A nanobody against African swine fever virus protein MGF 100-1R

The starting design was a 121-residue nanobody that rested against a helix of protein MGF 100-1R and reached the neighbouring strands. All structures and binding changes described here were computed predictions, not measurements.

Target sequence: MVRLFHNPIKCLFYRGSRKTREKKLRKSLKKLNFYHPPGDCCQIYRLLENVPGGTYFITENMTNELIMIVKDSVDKKIKSVKLNFYGSYIKIHQHYYINIYMYLMRYTQIYKYPLICFNKYSYCNS

Starting nanobody: QVQLVETGGGSVQAGDSLTLSCAASERNVRIVFIGWYRQVPGKEREPVAALQTSSGEANYADSVEGRFTISRDNAKNTMYLRMSSLKPEDTAVYYCAALTGERYGLLLSYWGQGTQVTVSS

Computed backbone of the complex, before any changes:
């Protein structure tokens, strides 16, 4: 439902409500215990060399876009997805999720391996 | 492992209410998040409602906000989806799902078999 209507009251309320919800959702993701700011630790590959497959976390890229990082449990490669927002939804590729845990549910259903929450402080100090 | 069993589906008229139930078979597994999805034939499953078990925080799809309520009875290890003001577009197979085990490092999802909800105009 993106689009701009020419009704000023409805259009303004709709845009403000959607943008306000997106801002709130972004803020809530940054409060998760698996959110790690980009400047806190060693580079991603160094952090993830010794973690188990299925380890995941959220961070920001250089343009302040939220991304989710997963070490693939099958090939052990580092994978990432961009977390886009539309109102109260997280959009990943062409799919919409009402919170990040519903994406994690979908992820484990598709890829058939468990996920492991990353605690960067345990790995950054080694 | 964990089995999830949905009940409460059926056929109703537009404007009616239904409550879906989802019972978890295993009481010793830590459930972190509970969700309801729905699926129309030929389409992907879409999220409907989610509940974080520790905080009680709930989230809803825009299309059901204000009409559906997700809740949990901890004593019975059962999750509910109360659906009111049902519309024909709510017709779908409804699946419950649970995300388990976060405290000890492993997250896995478990899914129910689904229950049909049909809303006639």

Residues are numbered sequentially along each chain, without an antibody numbering scheme. The target helix presented Met105 to the binder's Phe33, Ala97, Leu99, Ser109 and Trp111, and Met102 to its Tyr37, Pro47 and Ala50. Binder Tyr37 and Ser109 also hydrogen-bonded to the helix backbone. In CDR3, Leu107 formed a backbone hydrogen bond with target Leu115. Each variant was built on, and compared with, the best design so far, called the reference.

The substitution p.Ala97Val enlarged a CDR3 residue that packed against target Met105. The target was predicted to find this variant a looser partner, and the starting design remained the reference. Valine still touched Met105, but binder Tyr37 lost its hydrogen bond to target Met102, and binder Ala50 traded that methionine for target Asn99. The branched side chain may have nudged the helix out of position.

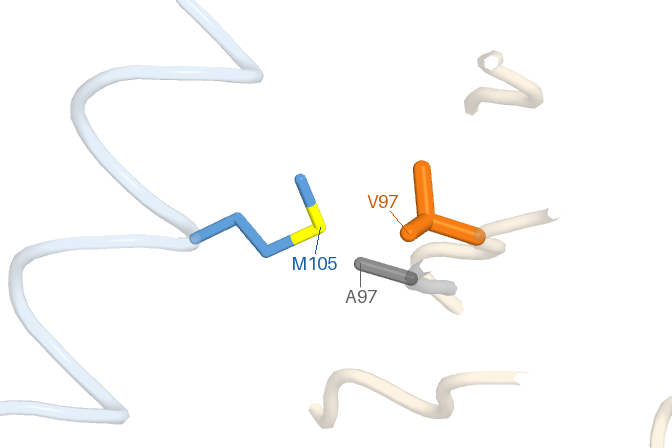
The p.Ala97Val substitution beside target Met105, with the old side chain in gray, the new one in orange and target residues in blue. These views use one predicted model apiece and draw its polar contacts as dashes; the text follows the consensus of the predictions, so the two can differ.

Further along CDR3, p.Leu106Ala shortened a side chain lying on target Pro114 and Ile116. Predicted binding improved, and the variant became the reference. Alanine only grazed that stretch, while binder Asp62 gained a salt bridge to target Arg15. Shedding bulk may have let the nanobody settle differently, outweighing the lost hydrophobic contact.

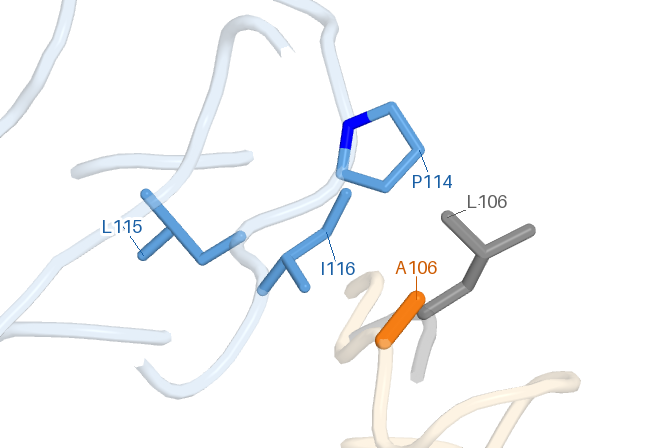
The p.Leu106Ala substitution with target Pro114, Leu115 and Ile116.

In CDR1, p.Ile34Val trimmed a residue that just brushed target Met105. The computed outcome was no real change in binding, so isoleucine stayed. Valine made the same faint contact, suggesting that the extra carbon contributed little.

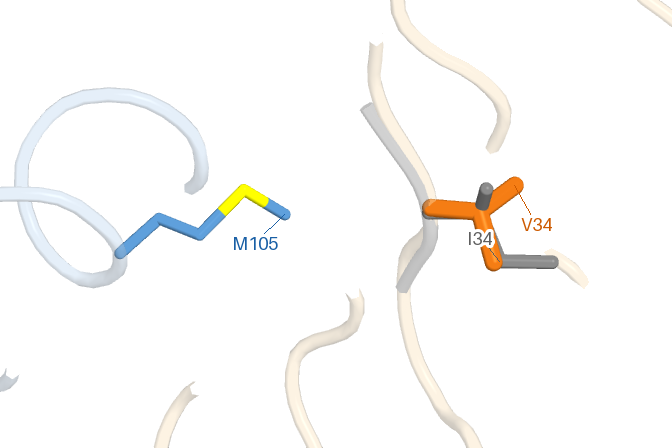
The p.Ile34Val substitution near target Met105.

The p.Ala97Val substitution was tried again on the new reference, where the alanine scarcely reached target Met105. It gave a predicted loss of affinity and was set aside. Valine packed on Met105 and binder Gln52 met target Tyr101, but binder Tyr37 and Glu44 parted from target Arg106 and His95, respectively. Closer local packing apparently came at the expense of the framework's fit.

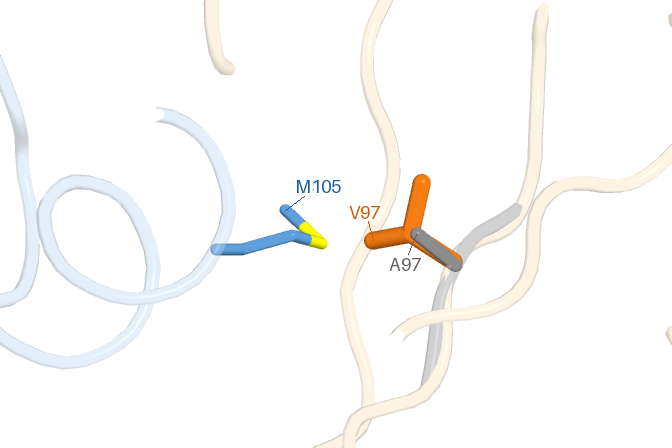
The p.Ala97Val substitution and target Met105, with the old binder laid onto the new pose.

With p.Tyr104Gly, CDR3 lost an aromatic ring that had only skimmed target Ile116. Predicted affinity stayed about the same, and the reference stood. Glycine kept the marginal contact, so the ring seemed to do little at the interface.

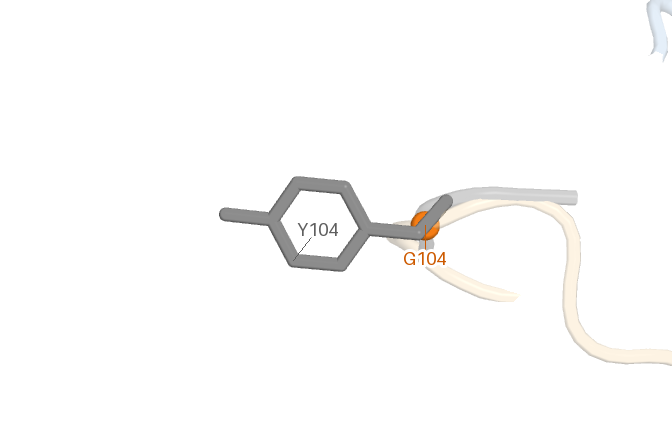
The p.Tyr104Gly substitution, with no target residue close enough to be drawn.

The substitution p.Gly35Tyr placed a ring where a CDR1 glycine lay in slight contact with target Met102 and Met105. In the model, it left the nanobody far worse at binding, and it was rejected. No reliable pose emerged. The absence of a side chain had probably provided room for the two methionines.

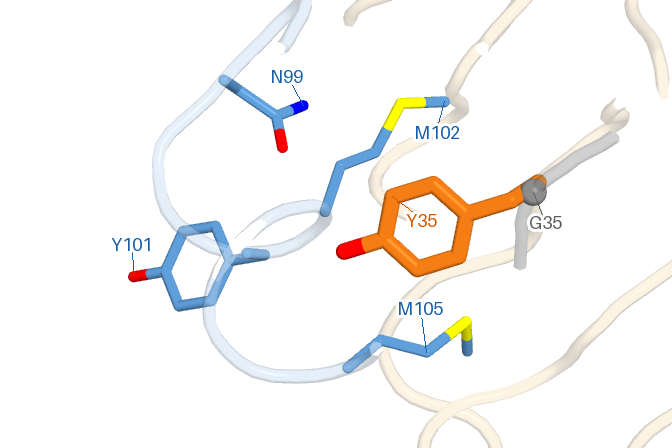
The p.Gly35Tyr substitution with target Asn99, Tyr101, Met102 and Met105.

Next, p.Leu107Phe altered the CDR3 residue whose backbone bonded to target Leu115. The target was expected to find this a much looser partner, so leucine was kept. The bond survived and phenylalanine packed on target Tyr56 and Leu104, but binder Ser109 lost its backbone hydrogen bond to target Thr108. The rigid ring may have fitted this hydrophobic site only by displacing the adjoining loop.

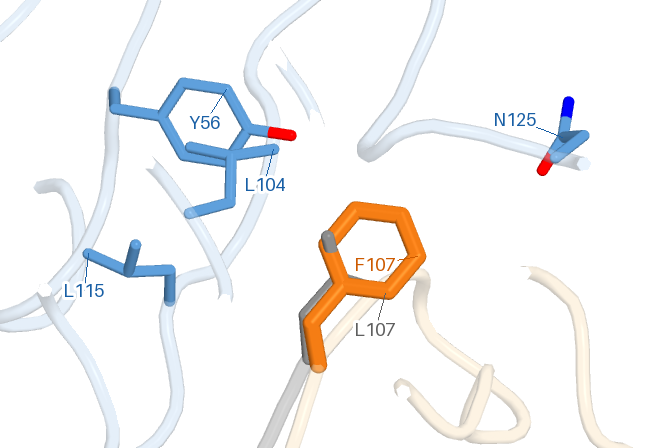
The p.Leu107Phe substitution with target Tyr56, Leu104 and Leu115.

The variant p.Leu99Ile/p.Tyr104Phe/p.Leu108Ile changed three CDR3 residues: the first packed on target Tyr101 and Met105, the second grazed Ile116, and the third lay on Pro114. Modelled binding deteriorated sharply against the reference, which was retained. The complex could not be placed with confidence. Isoleucine branches closer to the backbone than leucine and may have strained the loop, although no single substitution could be blamed.

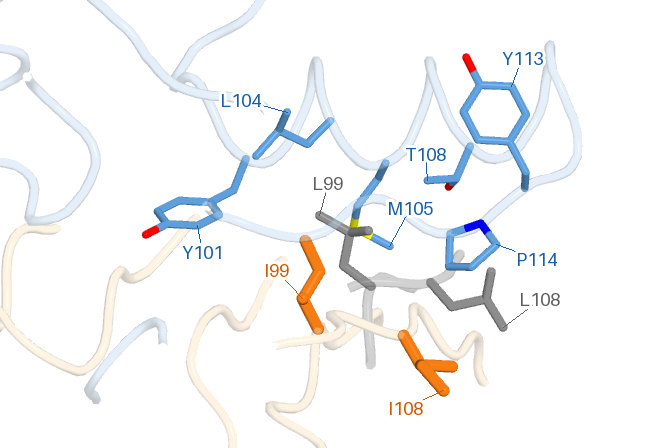
The p.Leu99Ile and p.Leu108Ile substitutions with target residues including Tyr101, Met105 and Pro114.

A small polar side chain, introduced by p.Tyr104Asn, replaced the binder tyrosine at the fringe of target Ile116. The predicted result was essentially unchanged binding, and it was not adopted. Asparagine made no lasting contact with the target. Like glycine before it, it pointed to a peripheral, tolerant position.

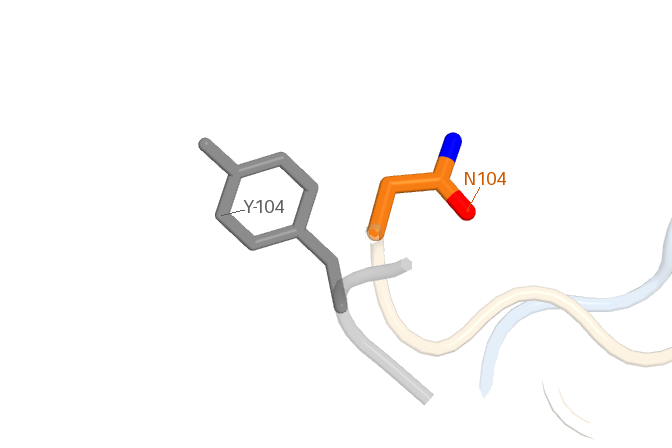
The p.Tyr104Asn substitution, with no target residue near enough to appear.

Next door, p.Gly105Lys added a long, charged side chain to a binder residue that lightly touched target Leu115, Ile116 and Cys117. Computed affinity was on a par with the reference, which stayed in place. Lysine found no steady partner and presumably faced the solvent.

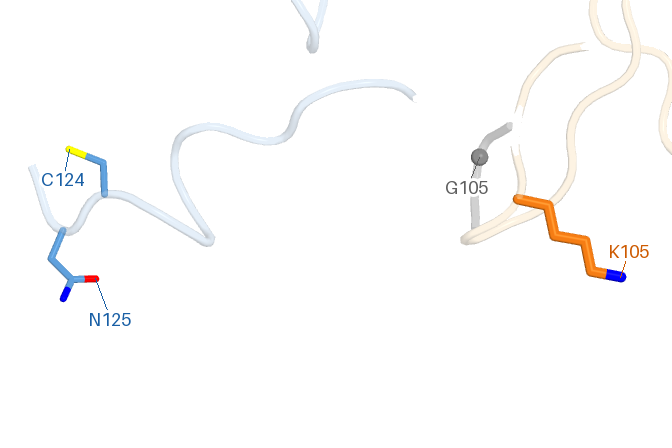
The p.Gly105Lys substitution with target Cys124 and Asn125.

The combination p.Ala50Met/p.Ala97Val/p.Leu99Ile enlarged the CDR2 alanine on target Ile98 and Met102, enlarged the alanine near Met105, and reshaped the leucine on Tyr101 and Met105. Predicted affinity fell steeply, and none of the three was carried forward. There was no dependable pose. Crowding along the helix was a plausible cause, though the individual effects could not be separated.

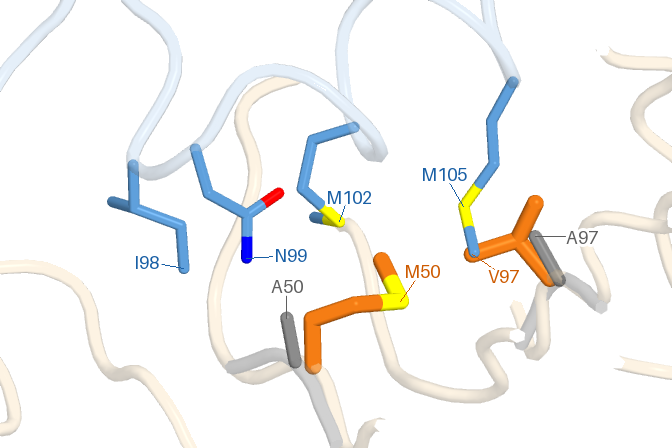
The p.Ala50Met and p.Ala97Val substitutions with target Ile98, Asn99, Met102 and Met105, the variant laid onto the earlier design's pose.

On its own, p.Leu99Phe made the binder residue on target Tyr101 and Met105 aromatic. The nanobody appeared far worse at binding in the model, and the reference held. Phenylalanine kept those contacts and added target Leu104, but the pose shifted. Binder Tyr37 lost its hydrogen bond to target Met102 and its packing on Arg106, and binder Glu44 left target His95. The ring probably levered the helix away from the framework.

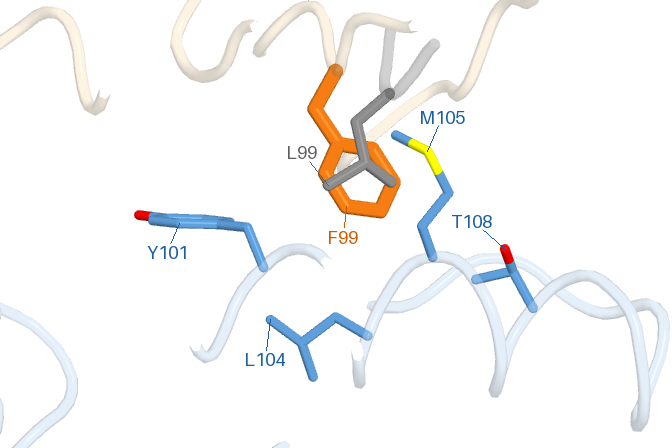
The p.Leu99Phe substitution with target Tyr101, Leu104, Met105 and Thr108.

The substitution p.Val32Asp put a negative charge at a CDR1 position with no steady target contact. The target was predicted to find this variant a tighter partner, and it became the reference. Aspartate likewise made no steady contact. Binder Leu99 gained target Leu104, while binder Phe33 withdrew from target Asn99 and Met105. These contacts did not explain the gain, which may have been indirect.

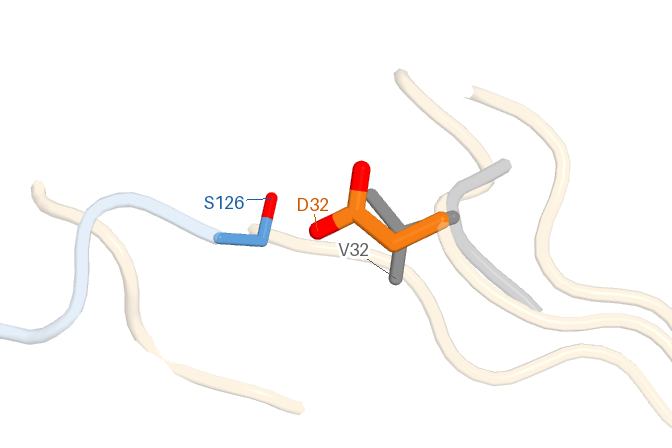
The p.Val32Asp substitution with target Ser126.

In p.Phe33Gln/p.Gly35Tyr/p.Gly105Ile, the binder gave up a phenylalanine on target Tyr101, a glycine near Met102 and Met105, and a glycine grazing Leu115. Predicted binding deteriorated greatly, and the variant was discarded. It had no credible pose. The tyrosine had done similar harm alone and could have accounted for this, leaving the effects of the other two unknown.

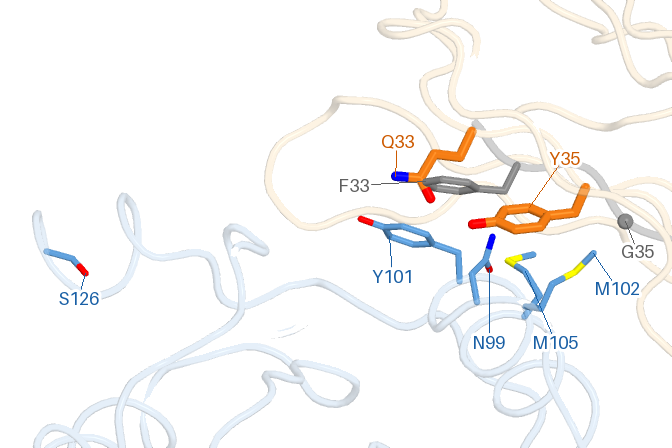
The p.Gly35Tyr and p.Phe33Gln substitutions with target residues including Tyr101, Met102 and Met105.

Three CDR3 leucines were replaced in p.Leu99Gln/p.Leu107Tyr/p.Leu108Arg. The first had packed on target Tyr101, Leu104 and Met105, the second had touched Tyr56 and bonded to Leu115, and the third had covered Pro114. The computed outcome was a large loss of binding, so all three leucines stayed. No trustworthy pose was found. Polar groups probably suited these hydrophobic surfaces poorly, and a ring at binder position 107 had already proved costly.

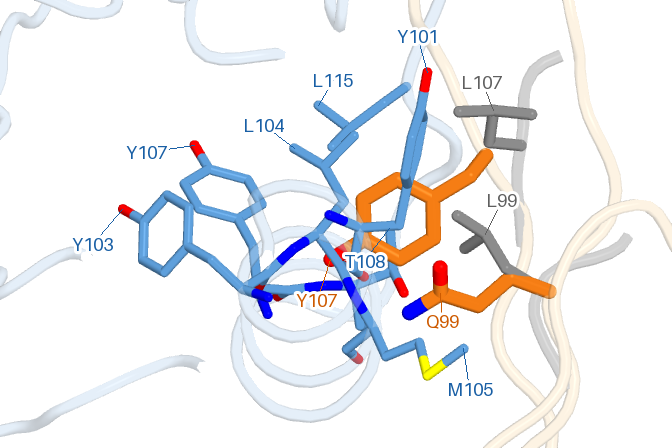
The p.Leu107Tyr and p.Leu99Gln substitutions with target residues including Tyr101, Leu104, Met105 and Leu115, the variant laid onto the earlier design's pose.

The variant p.Phe33Asn/p.Ala97Val/p.Leu99Gly changed the binder's phenylalanine on target Tyr101, its alanine at the edge of Met105, and its leucine on Tyr101, Leu104 and Met105. It brought a predicted gain in affinity and became the reference. Asparagine packed on Tyr101 and Met105, valine packed on Met105, and glycine hardly touched it. Binder Leu107 exchanged target Tyr56 for Leu104 and Met105, and binder Gln52 reached target Tyr101, while binder Tyr37 and Trp111 lost some packing. Smaller neighbours may have made room for the valine that had twice been unfavourable alone, but the gain could be credited only to the set.

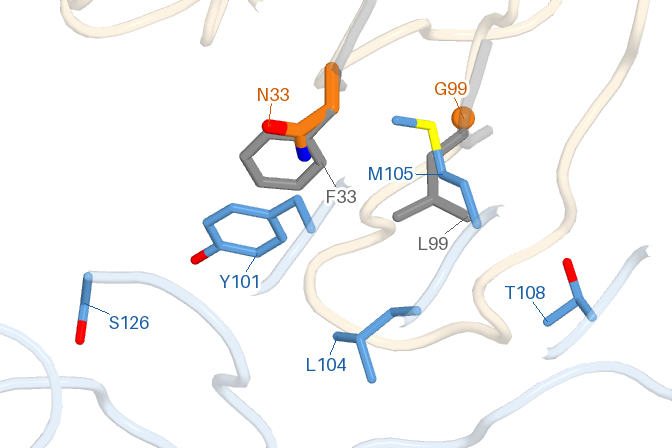
The p.Leu99Gly and p.Phe33Asn substitutions with target residues including Tyr101, Leu104 and Met105.

With p.Leu107Asp, a carboxylate replaced the binder leucine that packed on target Leu104, Met105 and Leu115 and bonded to the Leu115 backbone. Predicted affinity dropped a long way, and the reference was kept. The model gave no convincing pose, probably because a short, charged side chain could neither fill this hydrophobic site nor stay hydrated within it.

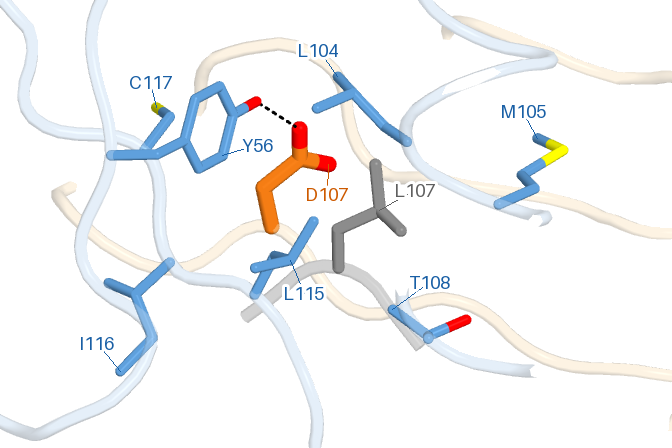
The p.Leu107Asp substitution with target residues including Leu104, Met105 and Leu115.

The best design overall was p.Val32Asp/p.Phe33Asn/p.Ala97Val/p.Leu99Gly/p.Leu106Ala. Its interface was modelled with confidence, and it was predicted to bind far better than the starting design.

Final nanobody: QVQLVETGGGSVQAGDSLTLSCAASERNVRIDNIGWYRQVPGKEREPVAALQTSSGEANYADSVEGRFTISRDNAKNTMYLRMSSLKPEDTAVYYCVAGTGERYGALLSYWGQGTQVTVSS

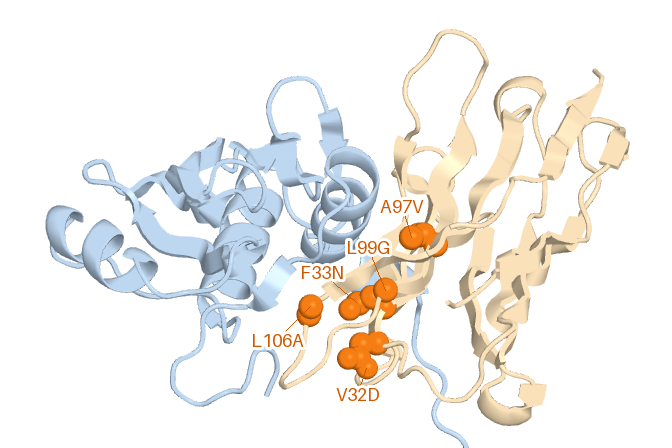
The whole final complex, with the target in pale blue, the binder in pale orange and the side chains that differ from the start as orange spheres.

The predictions favoured a binder that left room for the target helix bearing Tyr101, Met102 and Met105. Glycine at binder position 35 and alanine at 50 accommodated it, and Val97 was favoured only in company with the smaller Asn33 and Gly99. Binder Tyr37 and Ser109 secured the helix through hydrogen bonds, with Pro47, Asn59, Asp62 and Trp111 extending the interface, although these residues were never varied.

Between the helix and target Leu115, the predictions favoured leucine at binder position 107, combining aliphatic packing with a backbone hydrogen bond. Beside it, alanine at 106 and the retained Leu108 met target Pro114. Aspartate was preferred to valine at binder position 32, while 34, 104 and 105 tolerated the single substitutions tried. The changes to avoid, on these predictions, were aromatic bulk at binder positions 35, 99 and 107, and a negative charge at 107.